Mutating a minibinder against a Fusarium oxysporum dehydrogenase/isomerase protein

The target was a 3-beta hydroxysteroid dehydrogenase/isomerase domain-containing protein from Fusarium oxysporum, and the sequence used may represent just one domain of it. The site was a largely hydrophobic surface formed by helices, strands and a tyrosine-rich loop, with a few charged residues along its rim.

Target sequence: MPHNVLVTGAAGYIGGSVVADILSRTDETLKGIDIFAAARSQDQVDKISKLNRVHALLVDLQDKPAVEYAIAKYEIDIVIHTAGAIFPDMLSNLLSGLGDRRRATGNKTYLIHASSYYVYLESF

Starting minibinder, 91 residues: MSKEEKKELVKINKAKLTAEMARLQIKVVLETDFNIMFEVVEEPGGKLKVVINAIKVDEKGEIIIVTKIIKPDESVEESIEKLKKRLKKYN

The structures and binding outcomes described here were all predicted by computer, not measured.

At the start, the binder's first helix lay across the site. Its Ala19 and Ala22 sat against target Val18, its Arg23 formed a salt bridge with target Asp21, and its Ile26 reached target Val5, Ile78 and Ile112. From the binder's first strand, Asn35 hydrogen-bonded to the backbone of target Leu111, and Phe38 rested against target Tyr117 and Tyr120. Each mutant was made from, and compared with, the running best, initially this binder.

If I had to sum up the prediction for Asp33Gly in a word, it would be worse. This loop residue kept its backbone hydrogen bond to target Tyr110, but nearby binder Glu31 stopped packing against target Thr29. Glycine may have loosened the end of the helix.

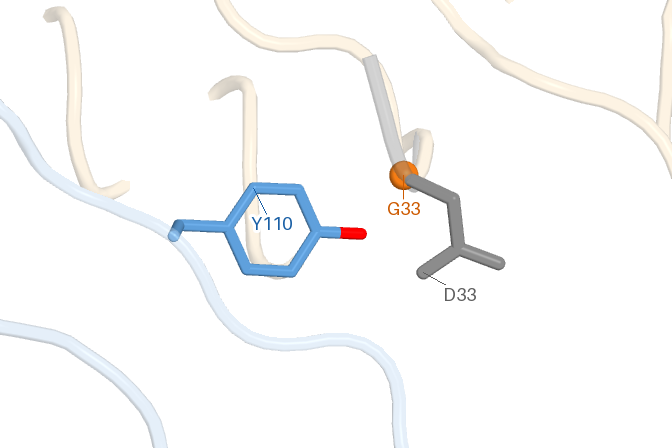
Asp33Gly beside target Tyr110, with the old side chain in gray, the new residue in orange and the target in blue. These views use one predicted model apiece and draw its polar contacts as dashes; only those that persist from model to model count as bonds in the text.

Should the binder carry Ala19Gly + Met21Ala + Asp33Gly, its affinity was expected to fall sharply. The mutant could not be placed reliably on the target. Binder Ala19 had fitted against target Ser17, Val18 and Asp21, and binder Met21 against target Tyr117 and Tyr120. Trimming both removed nonpolar surface, and glycine tends to destabilize a helix, though the individual costs could not be separated.

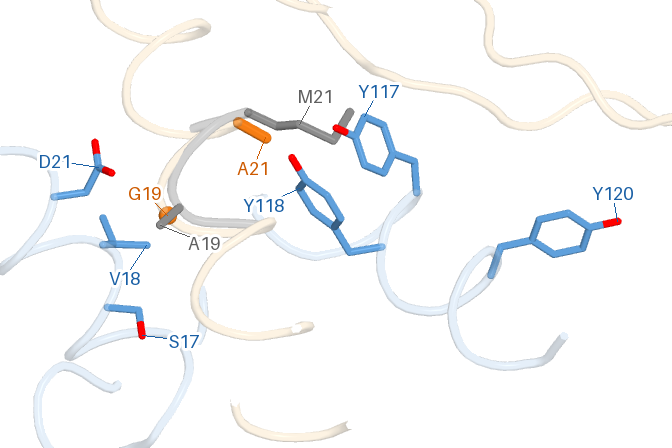
Ala19Gly and Met21Ala with target Ser17, Val18, Asp21, Tyr117, Tyr118 and Tyr120.

For Glu39Gln, the computed verdict was a large gain. The glutamate, on the first strand, had made no steady target contact, and the glutamine only grazed target Ser115, but the whole binder shifted. Its Ile26 now met target Ile33 and Ile80, and its Val29 met target Ile112, while the earlier part of the helix lost contacts with target Tyr117 and Leu121. Removing the charge may have made it cheaper to bring the strand near the target. This mutant became the running best.

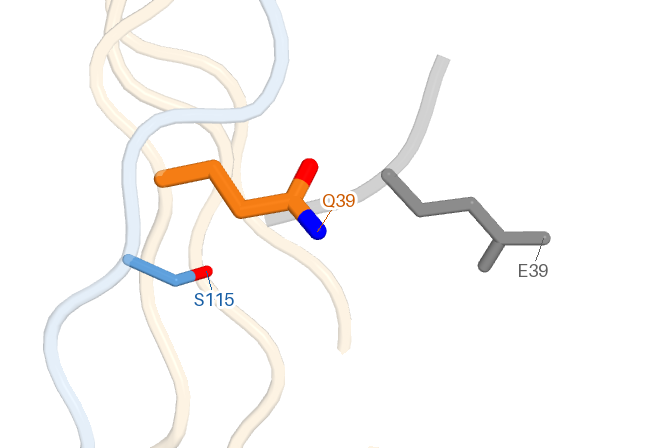
Glu39Gln near target Ser115, with the old binder laid onto the new pose.

In the computational screen, Lys11His + Ile26Val + Phe34Tyr was predicted to weaken binding greatly. Binder residue 11 stayed against target Tyr13, and binder residue 34 still only brushed target Tyr110. The shorter Val26 kept target Ile80 but exchanged target Ile33 for Ile112. The pose shifted, separating binder Val29 from target Ile112. Poorer filling of the hydrophobic patch was one plausible cause.

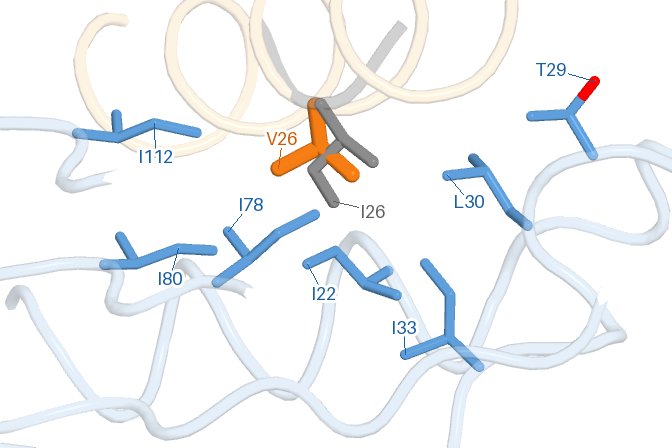
Ile26Val among target Ile22, Thr29, Leu30, Ile33, Ile78, Ile80 and Ile112.

In the Met37Val mutant, modelled recognition of the target was far poorer. The methionine had lain against target His113, whereas valine found no lasting partner. The binder moved, regaining helix contacts with target Tyr117 and Leu121 and losing those from its Ile26 to target Ile80 and its Val29 to target Ile112. In this background, the longer side chain seemed to help hold the new pose.

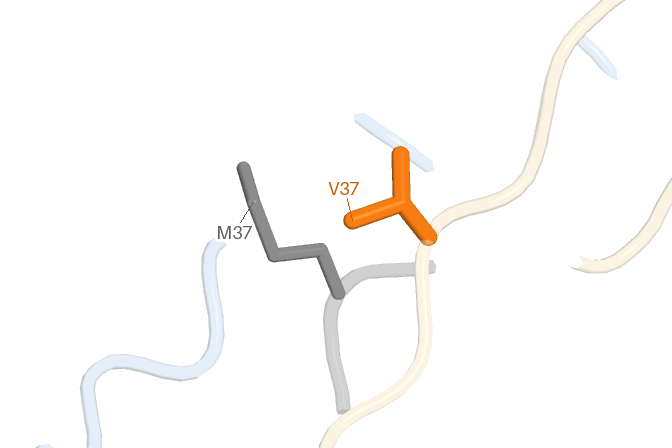
Met37Val, with the old binder laid onto the new pose and no target residue close enough to draw.

In a word, the prediction for Val51Ile was neutral. Neither side chain at this second-strand position engaged the target steadily, so the extra carbon presumably had little to act on.

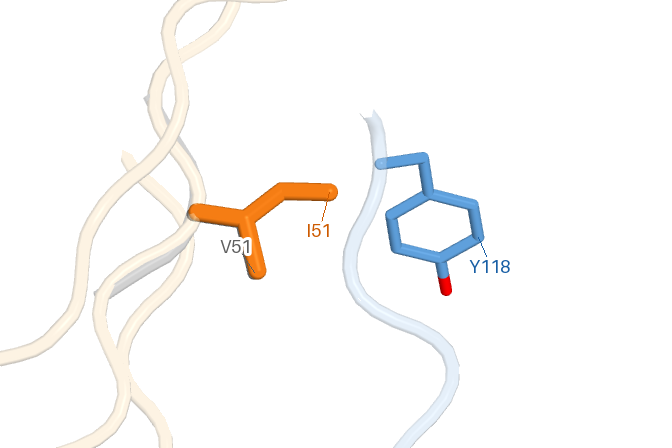
Val51Ile with target Tyr118.

With Ile12Glu in the binder, affinity was expected to drop steeply. Both residues only skimmed target Tyr13, so the local contact did not explain the result. The pose changed, however: the helix again leaned toward target Tyr117 and Leu121, and binder Ile26 let go of target Ile33 and Ile80.

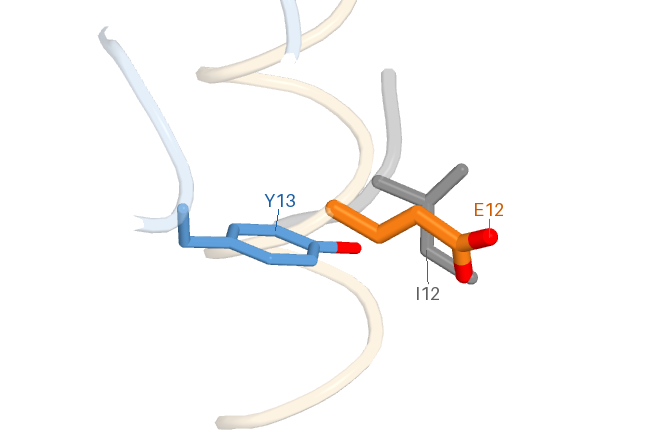
Ile12Glu beside target Tyr13.

The computed verdict on Gln25Ser + Asp33Gly + Met37Val was a gain. Binder Ser25 stayed against target Ile112, and this time Val37 kept the contact with target His113. Gly33 gave up the aspartate's salt bridges to target Arg102 and Lys108 and its hydrogen bond to target Tyr110, so the contacts offered no obvious reason for the improvement. Asp33Gly and Met37Val had each been unfavorable alone, the former in the starting binder, which suggested that their effects depended on context. Gln25Ser was not isolated and could not be given the credit. All three were carried forward with Glu39Gln as the running best.

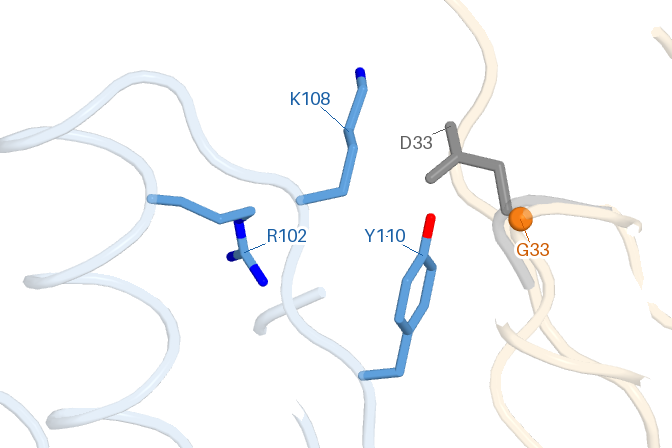
Asp33Gly with target Arg102, Lys108 and Tyr110.

Ile36Ala was predicted to leave binding essentially unchanged. This binder residue paired with target Leu111 and His113 through main-chain hydrogen bonds, as neighboring strands do in a sheet. Alanine kept those bonds, so the larger side chain appeared dispensable.

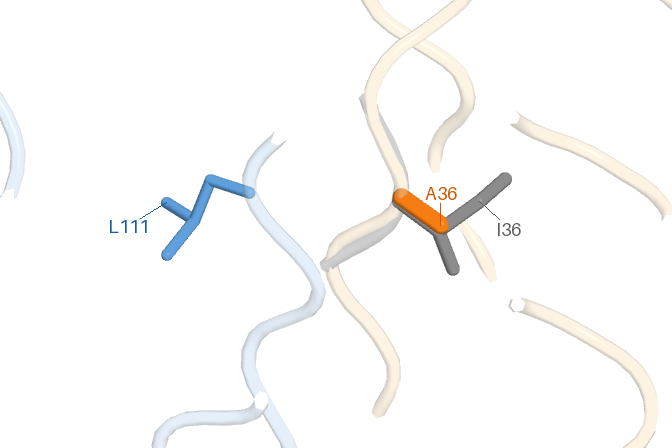
Ile36Ala beside target Leu111.

In the Lys71Pro mutant, predicted recognition was intact. Neither residue at this loop position held on to the target. Contacts appeared from binder Ile55 to target Phe124 and from binder Ile65 to target Leu121, without evident benefit.

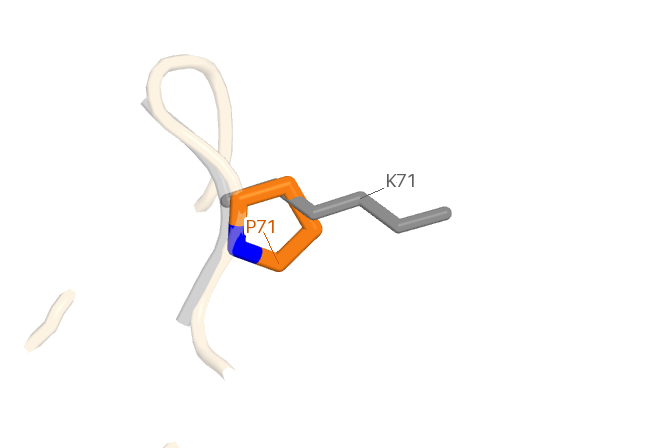
Lys71Pro, with no target residue near enough to draw.

My word for the Ser25Leu prediction would be neutral. Leucine lay against target Ile112 as serine had, while binder Lys27 lost touch with target Thr29. Extra hydrophobic bulk here apparently bought nothing, even beside an isoleucine.

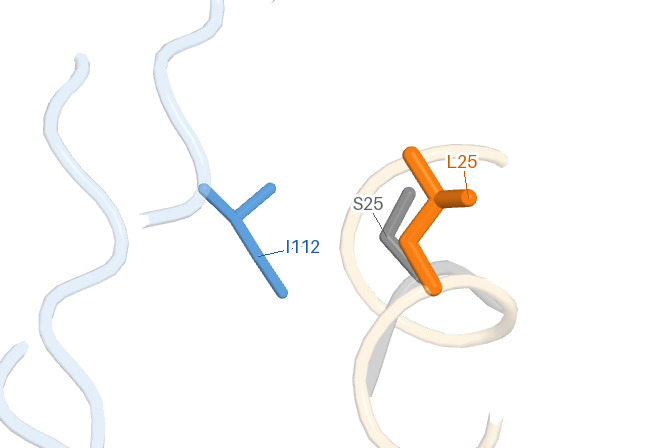
Ser25Leu beside target Ile112.

A binder carrying Ser25Trp + Ile36Arg + Gln39Thr was expected to lose much of its affinity. Trp25 still met target Ile112, and Arg36 preserved the strand pairing. In the running best, Gln39 lay along target Ser115, Ser116 and Tyr117 and hydrogen-bonded to the backbone of Ser116; threonine bonded to target Ser115 instead. Binder Val40 gained main-chain bonds, but binder Val29 and Phe38 lost packing against target Ile78 and His113, respectively. Either the added bulk or the shorter residue 39 could have disturbed the fit.

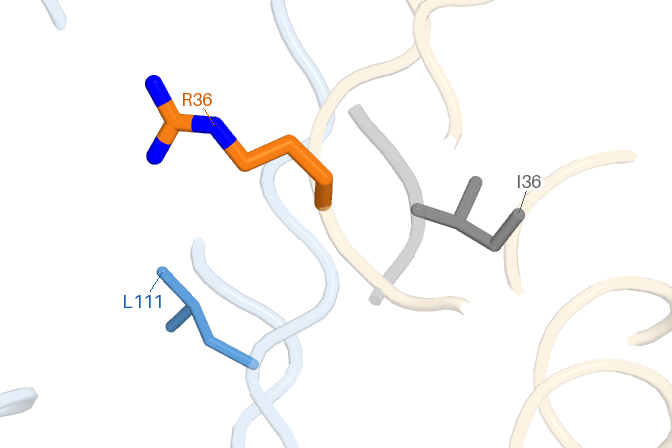
Ile36Arg beside target Leu111.

For Lys11Arg + Ser25Thr + Lys27Pro, the computed verdict was neutral. Arg11 kept the contact with target Tyr13, while Thr25 and Pro27 made only glancing contact with target Ile112 and Thr29, respectively. Proline usually strains a helix, but new packing from binder Leu30 to target Tyr110 and binder Asn35 to target Leu111 may have offset any cost.

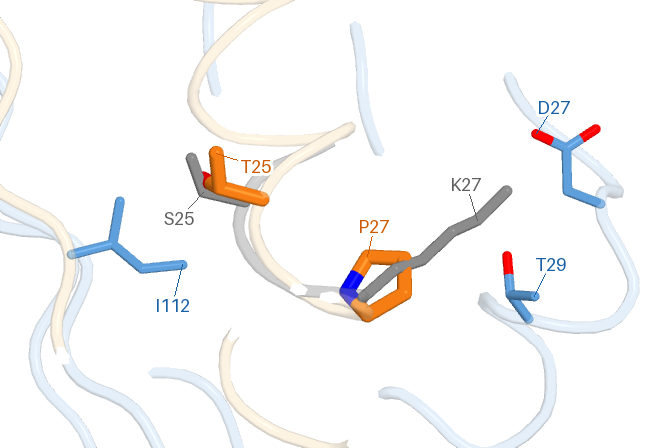
Lys27Pro and Ser25Thr with target Asp27, Thr29 and Ile112.

The screen predicted that Arg23Lys + Asn35Ser + Glu77Ser would weaken binding. Lys23 retained the salt bridge to target Asp21 and no longer lay against the like-charged target Arg25. Ser35 kept the bond to the backbone of target Leu111 but lost target Phe124, and binder residue 77 remained off the interface. The packing lost with shorter side chains may have outweighed any relief of charge repulsion.

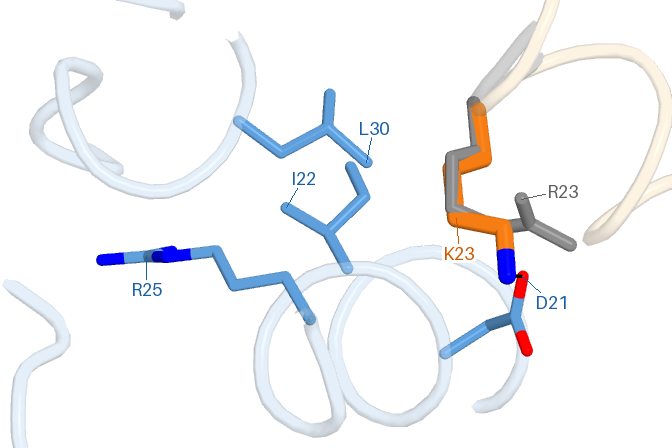
Arg23Lys with target Asp21, Ile22, Arg25 and Leu30.

In the Val29Ile + Val37His + Asn53Asp mutant, modelled recognition was much poorer. Ile29 touched target Ile78, Tyr110 and Ile112 just as valine had, His37 added a hydrogen bond to target His113, and binder residue 53 had no steady contact before or after. These contacts did not account for the loss.

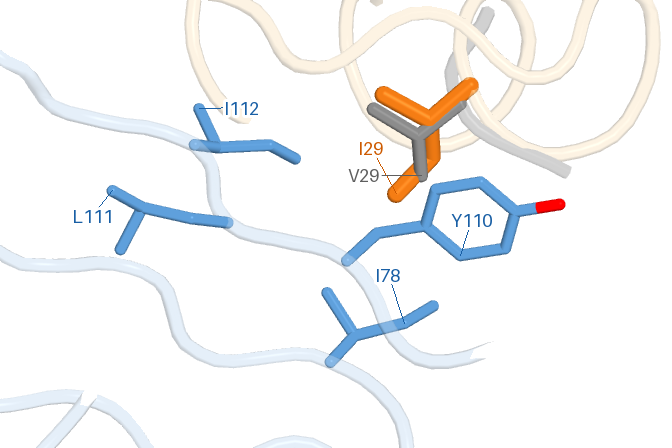
Val29Ile among target Ile78, Tyr110, Leu111 and Ile112.

Put briefly, the prediction for Arg23Lys + Ile26Leu + Val37Ser was far worse. Lys23 again kept the salt bridge, but binder residue 26 moved from target Ile22 and Ile80 to target Leu30, Ile78 and Ile112. Ser37 hardly reached target His113, against which binder Phe38 also stopped packing. Side-chain shape at 26 and nonpolar surface at 37 may both have mattered.

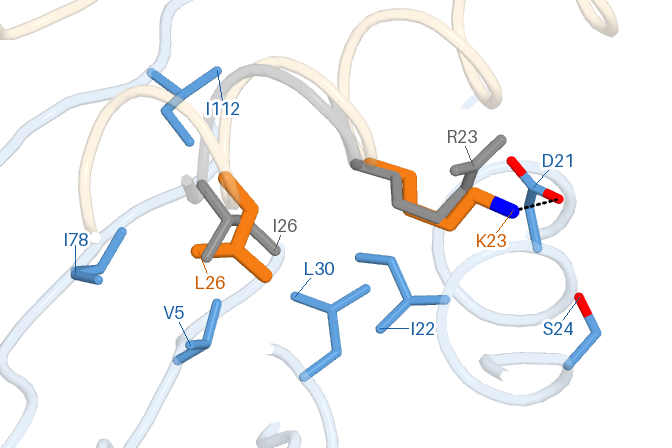
Arg23Lys and Ile26Leu with target residues including Asp21, Ile22, Leu30, Ile78 and Ile112.

Should the binder carry Arg23Ile + Ser25Phe + Ile26Asp, its affinity was predicted to fall a long way. No dependable pose emerged. Isoleucine could not replace the salt bridge to target Asp21, phenylalanine added bulk where serine had met target Ile112, and aspartate put a charge where Ile26 had faced target Ile22 and Ile80. Burying that charge would probably have been costly.

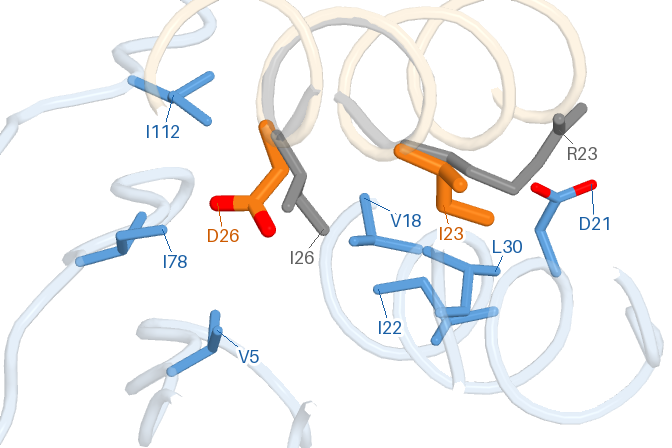
Ile26Asp and Arg23Ile laid onto the earlier design's pose, with target residues including Asp21, Ile22, Leu30, Ile78 and Ile112.

The computed verdict on Val29Ser + Ile36Ser + Phe38Ser was a loss. Ser29 kept target Tyr110 but lost target Ile78 and Ile112, and Ser38 lacked the ring's packing against target Ile112, His113 and Ala114. The main-chain bonds from binder residues 36 and 38 survived, which may have limited the damage from removing so much hydrophobic surface.

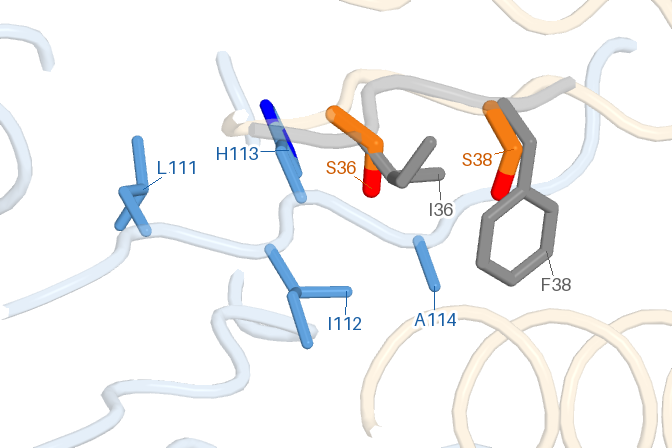
Phe38Ser and Ile36Ser with target Leu111, Ile112, His113 and Ala114.

The best design overall was Gln25Ser + Asp33Gly + Met37Val + Glu39Gln, which had a confidently modelled interface and was predicted to bind far better than the start.

Final sequence: MSKEEKKELVKINKAKLTAEMARLSIKVVLETGFNIVFQVVEEPGGKLKVVINAIKVDEKGEIIIVTKIIKPDESVEESIEKLKKRLKKYN

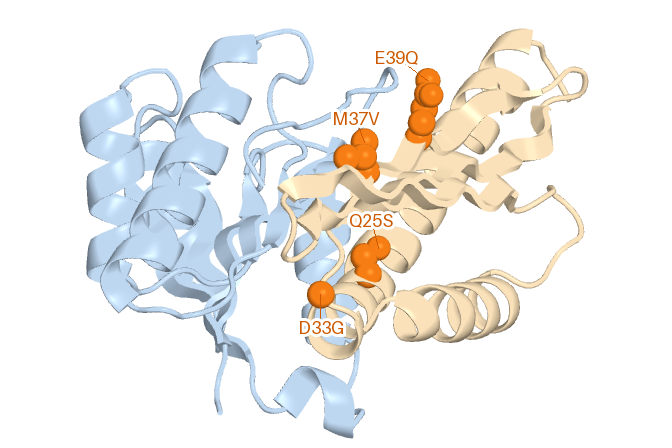
The whole final complex, with the target in pale blue, the binder in pale orange and the side chains that differ from the start as orange spheres.

Taken together, the predictions favored a helix covering the target's hydrophobic patch, beside a strand paired with the target's backbone from Leu111 to Ser115. On the binder's helix, they favored a small Ala19 against target Val18, Arg23 opposite target Asp21, and branched, nonpolar Ile26 and Val29 among target Ile22, Ile78, Ile80 and Ile112, although these preferences rested on combined mutations. Binder position 25 tolerated serine, leucine or threonine, while aromatic residues there appeared only in much poorer mutants.

On the binder's strand, the clearest predicted preference was for neutral glutamine over glutamate at 39. Position 36 contributed mainly its backbone, and Phe38 supplied a ring against target Ile112, His113 and Ala114. Position 37 did best with a nonpolar side chain reaching target His113, with valine serving only in company with other mutations. The predictions argued against glutamate at binder position 12 and, less directly, against glycine at 19, a charge at 26, and small polar residues in place of the hydrophobic ones at 29, 37 and 38.